# Reworking a helical minibinder against an Arsenicicoccus nitroreductase

The starting design is a 71-residue minibinder that lays two helices against a nitroreductase from Arsenicicoccus.

Target sequence: MARMRLEDLPATGTCDLTTIGRRSGTERTVEIWFVRVDGAVHVVGTPGPRSWIANLRADPRASLSFGDSEFRVVATEVTDVSAREHVARGAWDVQPWYTAQGHSIDDWVARSPMVRLALTP

Starting binder: NPPLSPEEAAERERLYQFLFRILKPIRKILERLLAEAMAAGDKEGTARALELMRIHQIIKDAVEDDYNDND

Predicted structure:
Amino acid sequence: MARMRLEDLPATGTCDLTTIGRRSGTERTVEIWFVRVDGAVHVVGTPGPRSWIANLRADPRASLSFGDSEFRVVATEVTDVSAREHVARGAWDVQPWYTAQGHSIDDWVARSPMVRLALTP
Amino acid sequence: NPPLSPEEAAERERLYQFLFRILKPIRKILERLLAEAMAAGDKEGTARALELMRIHQIIKDAVEDDYNDND
């Protein structure tokens, strides 16, 4: 059977995101929703400072585990306001979990930790 | 306060891993309840499941952030 590729992930789901701890250098894992927007896999956390994105800012290497598949990825933070709005609205359109967290769309655009994931070259 | 001994650090790690082990099954239960309520057209059940998922996420964020901030 063909291996699942990152492009073959469903439109949304929960995954384990493993980052490199910025102080210890050890792996730290969180369970988080991913969402595909414009064909690319994104991770968008609840608004607020989140330690996992602080780790990615220090070292953008990560792994994403979904089902029995594991992917070595590099995270690119989405910082442009228009791009952030596009990703946040895309997530809201496909996964009701995002709309249910007690934050406005403006909060998600302004304060959510948001990264795009690509396979390590 | 003095830094944790190796034994204290190991105990703290086990506590966090215990908390994560509890939180994951709860999320799966809440996701299933949400899906069932939505499929049944149960607006009250949908609202309740979503509220519980929100509360669960607040707890999860707090535990994960505390764990990673002590990194």
């Amino acid at each position: 059977m063909a291996r699942m590729r990152l492009e073959d992930l469903p439109a949304t789901g929960t995954c384990d995101l493993t980052t490199i701890g910025r102080r210890s250098g050890t792996e730290r894992t969180v369970e988080i929703w991913f969402v595909r927007v414009d064909g690319a896999v994104h991770v968008v956390g609840t608004p607020g400072p989140r330690s996992w994105i602080a780790n990615l800012r220090a070292d953008p290497r990560a792994s994403l585990s979904f089902g029995d598949s594991e992917f070595r990825v590099v995270a690119t933070e989405v910082t442009d306001v228009s791009a952030r709005e596009h990703v946040a609205r895309g997530a809201w359109d496909v996964q009701p979990w995002y709309t249910a967290q007690g934050h406005s769309i403006d909060d998600w655009v302004a304060r959510s930790p948001m990264v795009r994931l690509a396979l390590t070259p | 306060n003095p830094p944790l001994s190796p034994e204290e650090a190991a105990e703290r790690e086990r506590l966090y891993q215990f908390l994560f082990r509890i939180l994951k099954p709860i999320r799966k239960i809440l996701e299933r309840l949400l899906a069932e309520a939505m499929a049944a057209g149960d607006k009250e059940g949908t609202a309740r499941a979503l509220e519980l998922m929100r509360i669960h996420q607040i707890i999860k964020d707090a535990v994960e952030d505390d764990y990673n901030d002590n990194d």

Helix 2 supplies most of the interface. Its Leu50, Met53, Arg54 and Gln57 cover target Trp97, Ala100 and Gln101, its Asp61 and Asp65 pair with target Arg50, and its far end reaches target Arg28, Val30 and Ser51. Helix 1 sets Lys24 and Arg27 near target Asp16 and Glu31, while the binder's own Glu31 rests on target Trp33.

All structures and effects on binding described here come from computation, and none has been measured.

## 1. Asp65Glu

Asp65Glu performs about the same as the starting design in silico and is dropped. The longer helix 2 acid stays against target Arg50 and keeps its hydrogen bond to the target Ser51 backbone. It trades the Arg50 salt bridge for a hydrogen bond to the serine side chain, plausibly an even exchange.

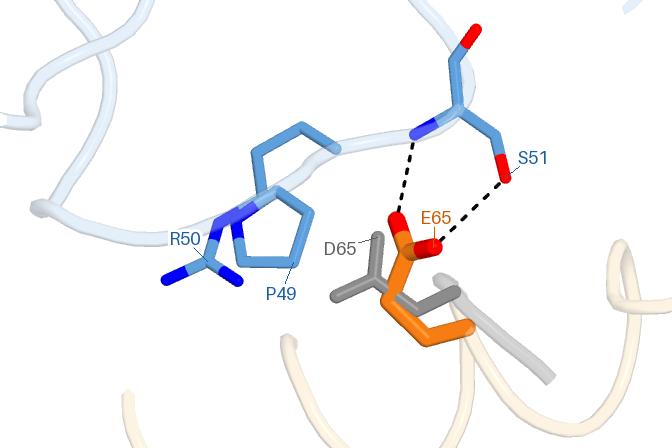
Asp65Glu, with the old side chain gray, the new one orange, and target Pro49, Arg50 and Ser51 blue. Throughout, dashed lines are the polar contacts of just the one model drawn; only those that persist from model to model count as bonds in the text.

## 2. Glu31Met

Glu31Met outperforms the starting design in silico and becomes the parent, the design on which further swaps are made. This helix 1 position keeps its contact with target Trp33 and now also reaches target Trp97. A flexible, nonpolar side chain probably suits these aromatic rings better than a carboxylate does.

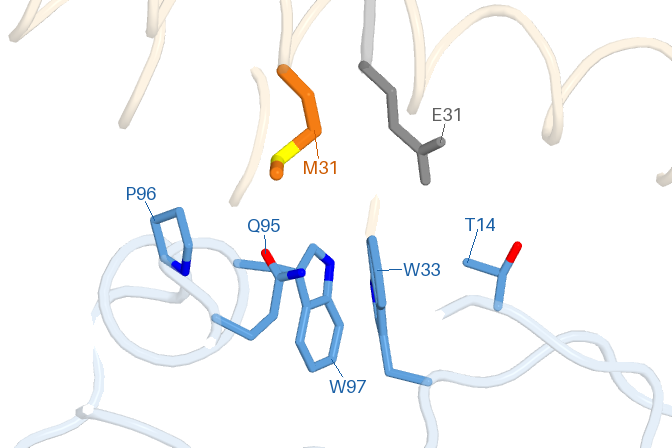
Glu31Met beside target Thr14, Trp33 and Trp97.

## 3. Asp71Glu

With Asp71Glu, the computed result is essentially unchanged, so Asp71 stays. The binder's last residue keeps its hydrogen bond to target Ser24, leaves target Arg28, and adds bonds to the target backbone from Arg22 to Ser24. Extra hydrogen bonds may be worth little at a chain end, where water competes for them.

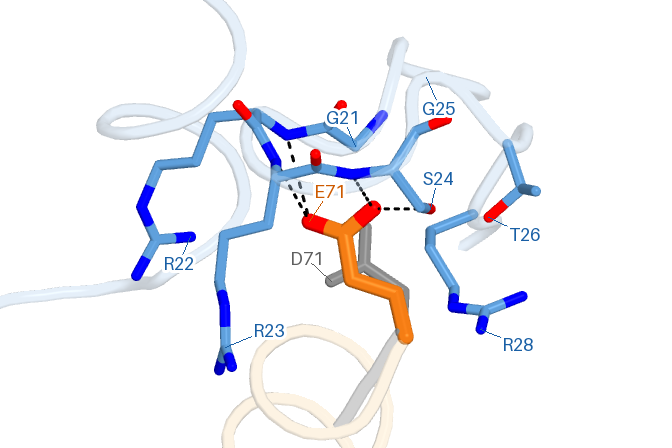
Asp71Glu beside target Gly21 through Thr26 and Arg28.

## 4. Pro25Ala + Asp69Asn

Together, Pro25Ala + Asp69Asn outperform the parent in silico, and both carry forward. Neither residue at binder position 25 makes steady target contact, but removing a proline could regularize helix 1. Asn69 retains a backbone hydrogen bond to target Arg23 while losing the salt bridge to target Arg22 and the bond to target Ser51.

Elsewhere, binder Arg54 gains target Ala100, and Met31 loses target Trp97. The contacts do not explain the gain, and neither swap can be credited alone.

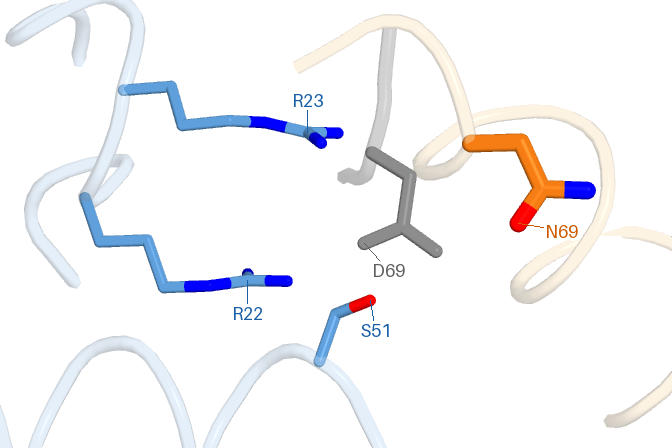
Asp69Asn near target Arg22, Arg23 and Ser51.

## 5. Met31Glu

The reversal Met31Glu underperforms in silico, so methionine stays. Both residues touch target Trp33. Since this parent already lacks the contact between Met31 and target Trp97, methionine's advantage probably comes from placing a nonpolar group against Trp33.

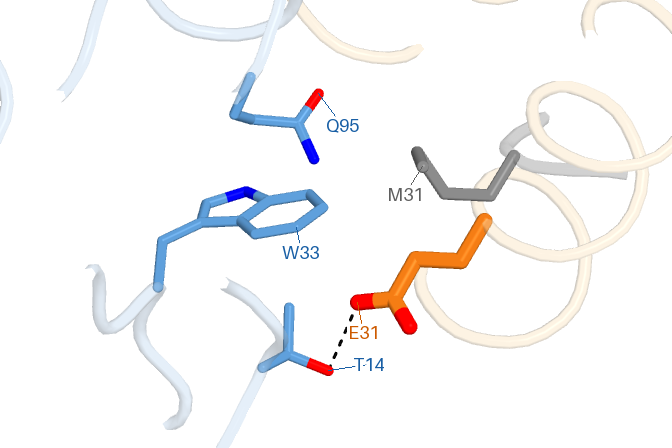
Met31Glu with target Thr14, Trp33 and Gln95.

## 6. Glu64Gln

Glu64Gln underperforms this parent in silico and is set aside. Acid and amide both lie against target Val30 from helix 2, and binder Lys60 gains a salt bridge to target Glu31. Those contacts give no clear reason for the decline.

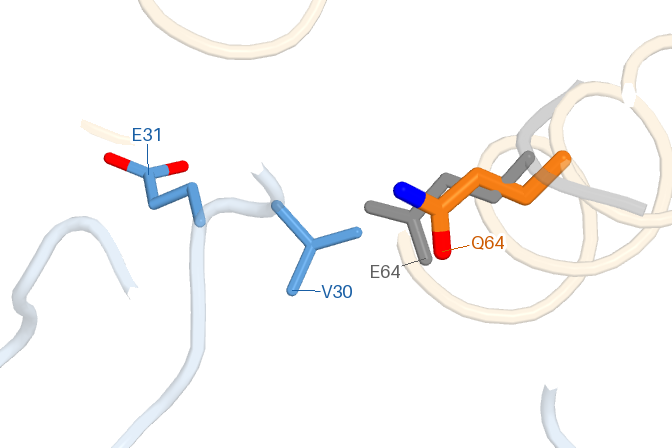
Glu64Gln next to target Val30 and Glu31.

## 7. Arg27Lys

The Arg27Lys variant underperforms in silico, leaving arginine in place. From helix 1, arginine hydrogen-bonds to target Thr14 and forms a salt bridge with target Glu31, whereas lysine only leans on target Trp33. Positive charge alone seems insufficient: the longer, forked guanidinium side chain can engage both partners at once.

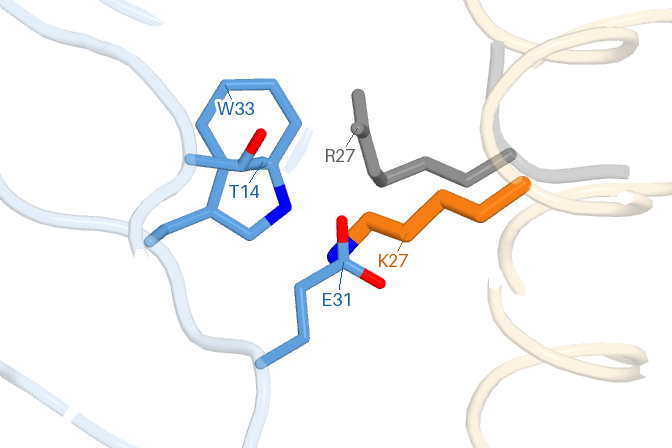
Arg27Lys among target Thr14, Glu31 and Trp33.

## 8. Asn68Leu

Asn68Leu outperforms the parent in silico and is kept. Near the end of helix 2, asparagine touches only target Ser51, while leucine nestles among target Arg28, Val30, Ser51 and Trp52. It likely fills a partly hydrophobic patch that the amide leaves uncovered.

Polar contacts also rearrange. Binder Lys24 switches its salt bridge from target Asp16 to Glu31, and binder Asp65 gains a hydrogen bond to target Ser51.

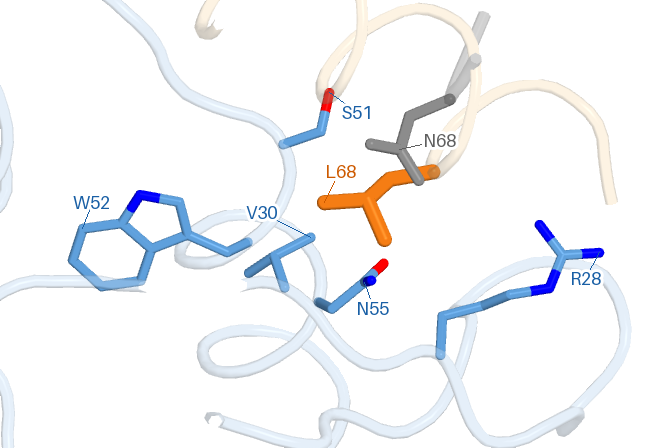
Asn68Leu with target Arg28, Val30, Ser51 and Trp52.

## 9. Tyr67Gln + Leu68Ile

Tyr67Gln + Leu68Ile underperforms by a wide margin in silico, and neither swap is kept. Tyrosine lies along target Arg28 and bonds to it through the binder backbone, but glutamine hardly reaches it. Isoleucine retains only target Ser51, and the binder shifts. Losing the aromatic ring, branching closer to the backbone at position 68, or both could be responsible.

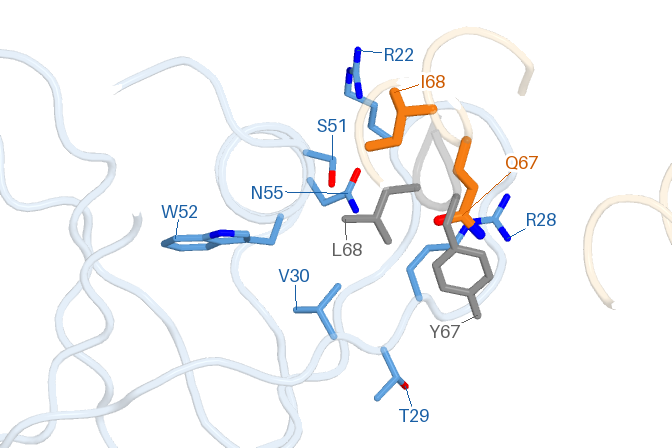
Tyr67Gln + Leu68Ile near target Arg28, Val30, Ser51 and Trp52.

## 10. Asp71Glu

On the current parent, Asp71Glu comes out level in silico and is not adopted. Aspartate already bonds to target Ser24, and glutamate extends that network to the backbone of target Arg22 and Arg23. Once again, a richer set of tail contacts brings no predicted gain in binding.

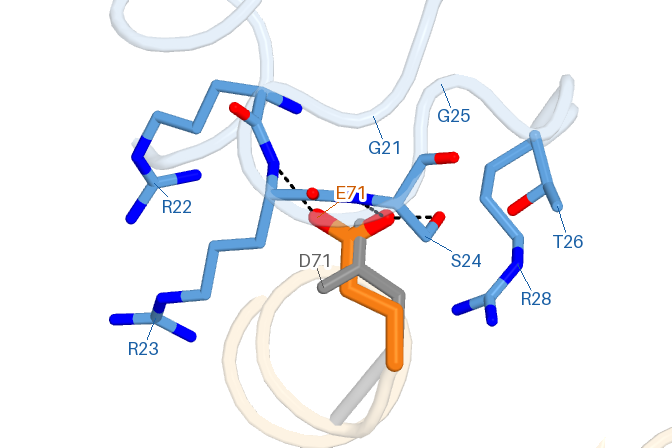
Asp71Glu alongside target Gly21, Arg22, Arg23 and Ser24.

## 11. Glu64Trp + Tyr67Trp

In silico, Glu64Trp + Tyr67Trp heavily underperforms, so the parent stands. Trp64 spreads beyond target Val30 onto Glu31 and Ile32. Trp67 touches target Arg28 and Thr29 but lacks the backbone bond to Arg28. Binder Leu68 also loses target Val30, suggesting that the bulky rings disturb a useful fit, though their separate effects are unknown.

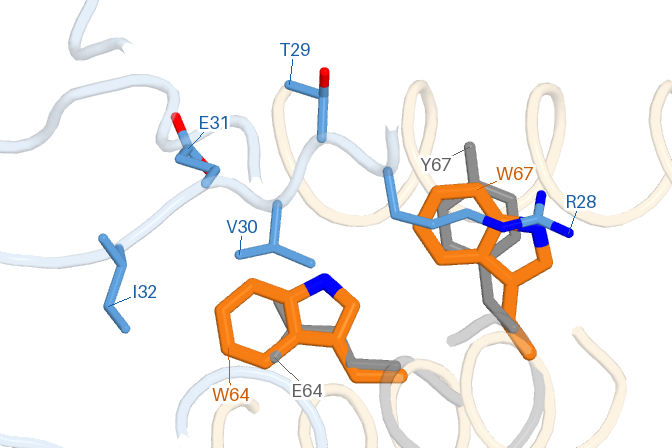
Glu64Trp + Tyr67Trp along target Arg28 through Ile32.

## 12. Lys24Met

Lys24Met roughly ties the parent in silico, and lysine is retained. Methionine still touches target Glu31 but cannot form the salt bridge. Elsewhere, binder Gln17 and Phe20 pick up target Thr29 and Val30, respectively. Either the bridge contributes little or these new contacts offset its loss.

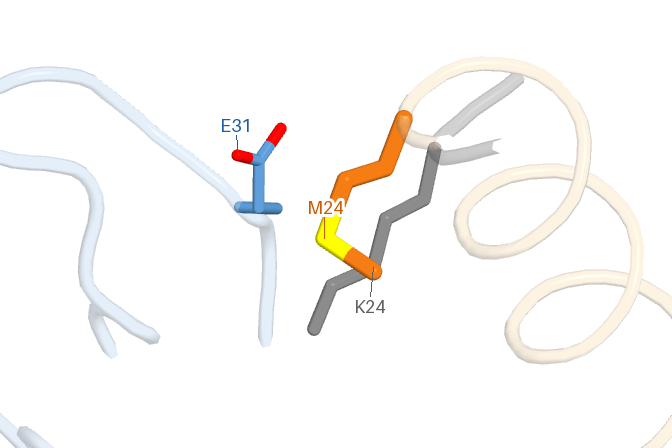
Lys24Met beside target Glu31.

## 13. Glu64Arg + Leu68Phe

Glu64Arg + Leu68Phe underperforms severely in silico and is discarded. In the parent, both positions touch target Val30, but the variant cannot be placed reliably, so its contacts are unknown. Phenylalanine might crowd the leucine site, or arginine might be repelled by this arginine-rich region of the target. Both ideas are conjecture.

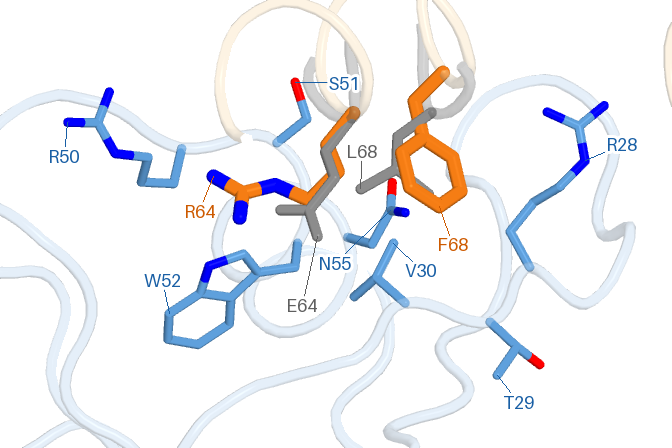
Glu64Arg + Leu68Phe superimposed on the parent's pose, with target Arg28, Val30, Arg50 and Trp52.

## 14. Tyr67Gln + Asp71Leu

Combining Tyr67Gln + Asp71Leu gives a variant that greatly underperforms in silico and goes no further. Gln67 only grazes target Arg28. Leu71 gives up the hydrogen bonds to target Ser24, making just a backbone bond to target Arg23, and the binder moves. Both variants containing Tyr67Gln shift and fare badly, which implicates the tyrosine without isolating it.

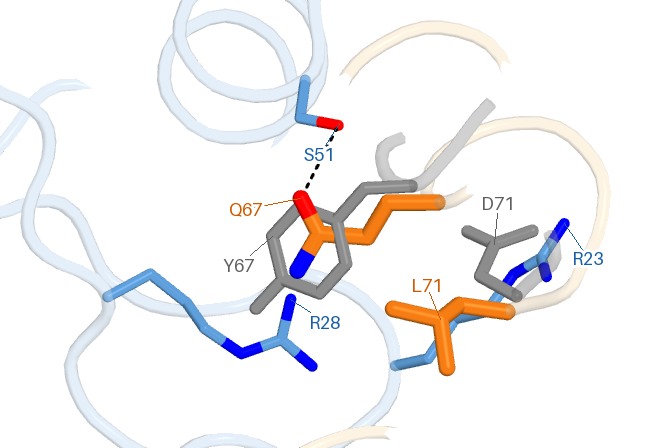
Tyr67Gln + Asp71Leu, with the parent overlaid on the new pose, near target Arg23, Arg28 and Ser51.

## 15. Lys60Gln

Lys60Gln underperforms the parent in silico and is rejected. Either side chain hydrogen-bonds from helix 2 to the backbone of target Glu31, so the cost may lie in removing positive charge near that acid. Binder Lys24 also moves its salt bridge back to target Asp16, and binder Gln57 loses target Gln101.

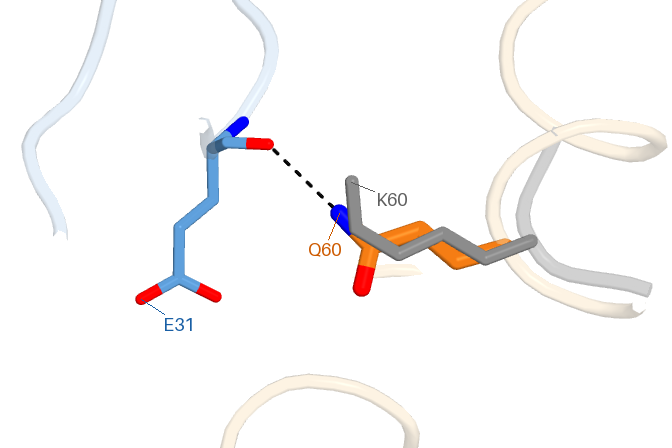
Lys60Gln next to target Glu31.

## 16. Glu64Gln

This time Glu64Gln outperforms the parent in silico and carries forward. Glutamine stays against target Val30 and adds a hydrogen bond to the target Glu31 backbone. Binder Lys60 trades its own bond to that backbone for a salt bridge with the Glu31 side chain. Binder Arg27 and Gln57 gain hydrogen bonds to target Thr14 and Trp97, respectively.

The same swap loses in variant 6, whose parent differs only in having Asn68. Leu68 may seat the helix so that the amide can reach the target backbone.

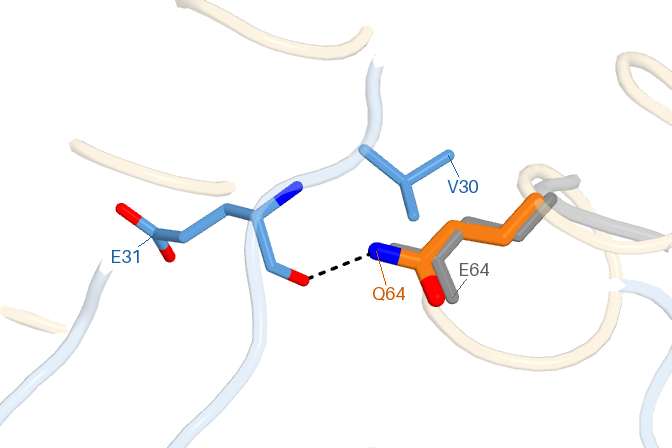
Glu64Gln with target Val30 and Glu31.

## 17. Arg27Met + Gln64Lys

Arg27Met + Gln64Lys underperforms sharply in silico, and the parent is kept. Met27 loses arginine's hydrogen bond to target Thr14 and salt bridge to target Glu31, and merely brushes target Trp33 and Trp97. Binder Met31 also comes off Trp33. Lys64 preserves glutamine's contacts, so position 27 is the likelier cause, although the added charge at 64 could contribute.

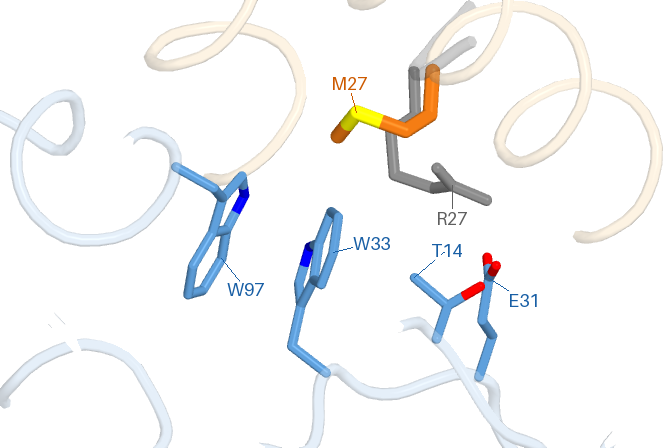
Arg27Met among target Thr14, Glu31, Trp33 and Trp97.

## The resulting design and what the target wants

The best design is variant 16, which far outperforms the start in silico and has a confidently predicted interface. It carries Pro25Ala + Glu31Met + Glu64Gln + Asn68Leu + Asp69Asn.

Final binder: NPPLSPEEAAERERLYQFLFRILKAIRKILMRLLAEAMAAGDKEGTARALELMRIHQIIKDAVQDDYLNND

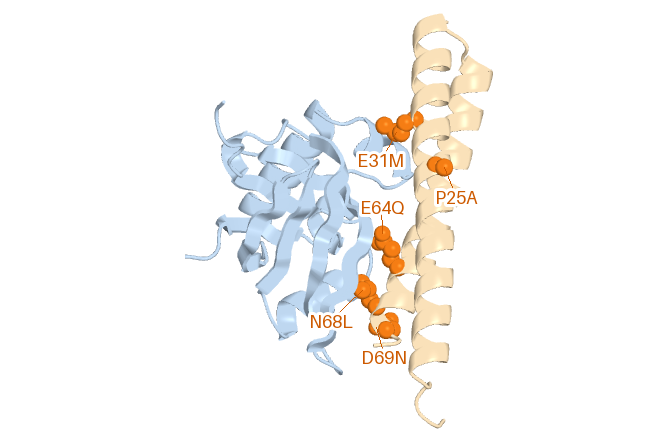
The whole final complex, with the target pale blue, the binder pale orange, and side chains that differ from the start as orange spheres.

The predictions favor moderately sized nonpolar side chains at two binder sites: Met31 against target Trp33, and Leu68 against target Val30, Ser51 and Trp52. Around target Glu31, they favor binder Arg27 and Lys60, plus Gln64 once Leu68 is present. Binder Tyr67 appears worth keeping against target Arg28, although that evidence comes only from paired swaps. Ala25 and Asn69 are likewise supported only as a pair.

Binder Leu50, Met53, Arg54 and Gln57 still cover the target's Trp97 to Gln101 region, and binder Asp61 still pairs with target Arg50, but no variant tests them. Positions 24, 65 and 71 tolerate the single swaps tried without benefiting.

The predictions disfavor an acid at binder position 31, lysine at 27 and glutamine at 60. They also disfavor the paired swaps that put larger aromatics at 64, 67 or 68, or replace Tyr67 with glutamine. Overall, they reward side chains that match the local shape and chemistry more than ones that simply add contacts.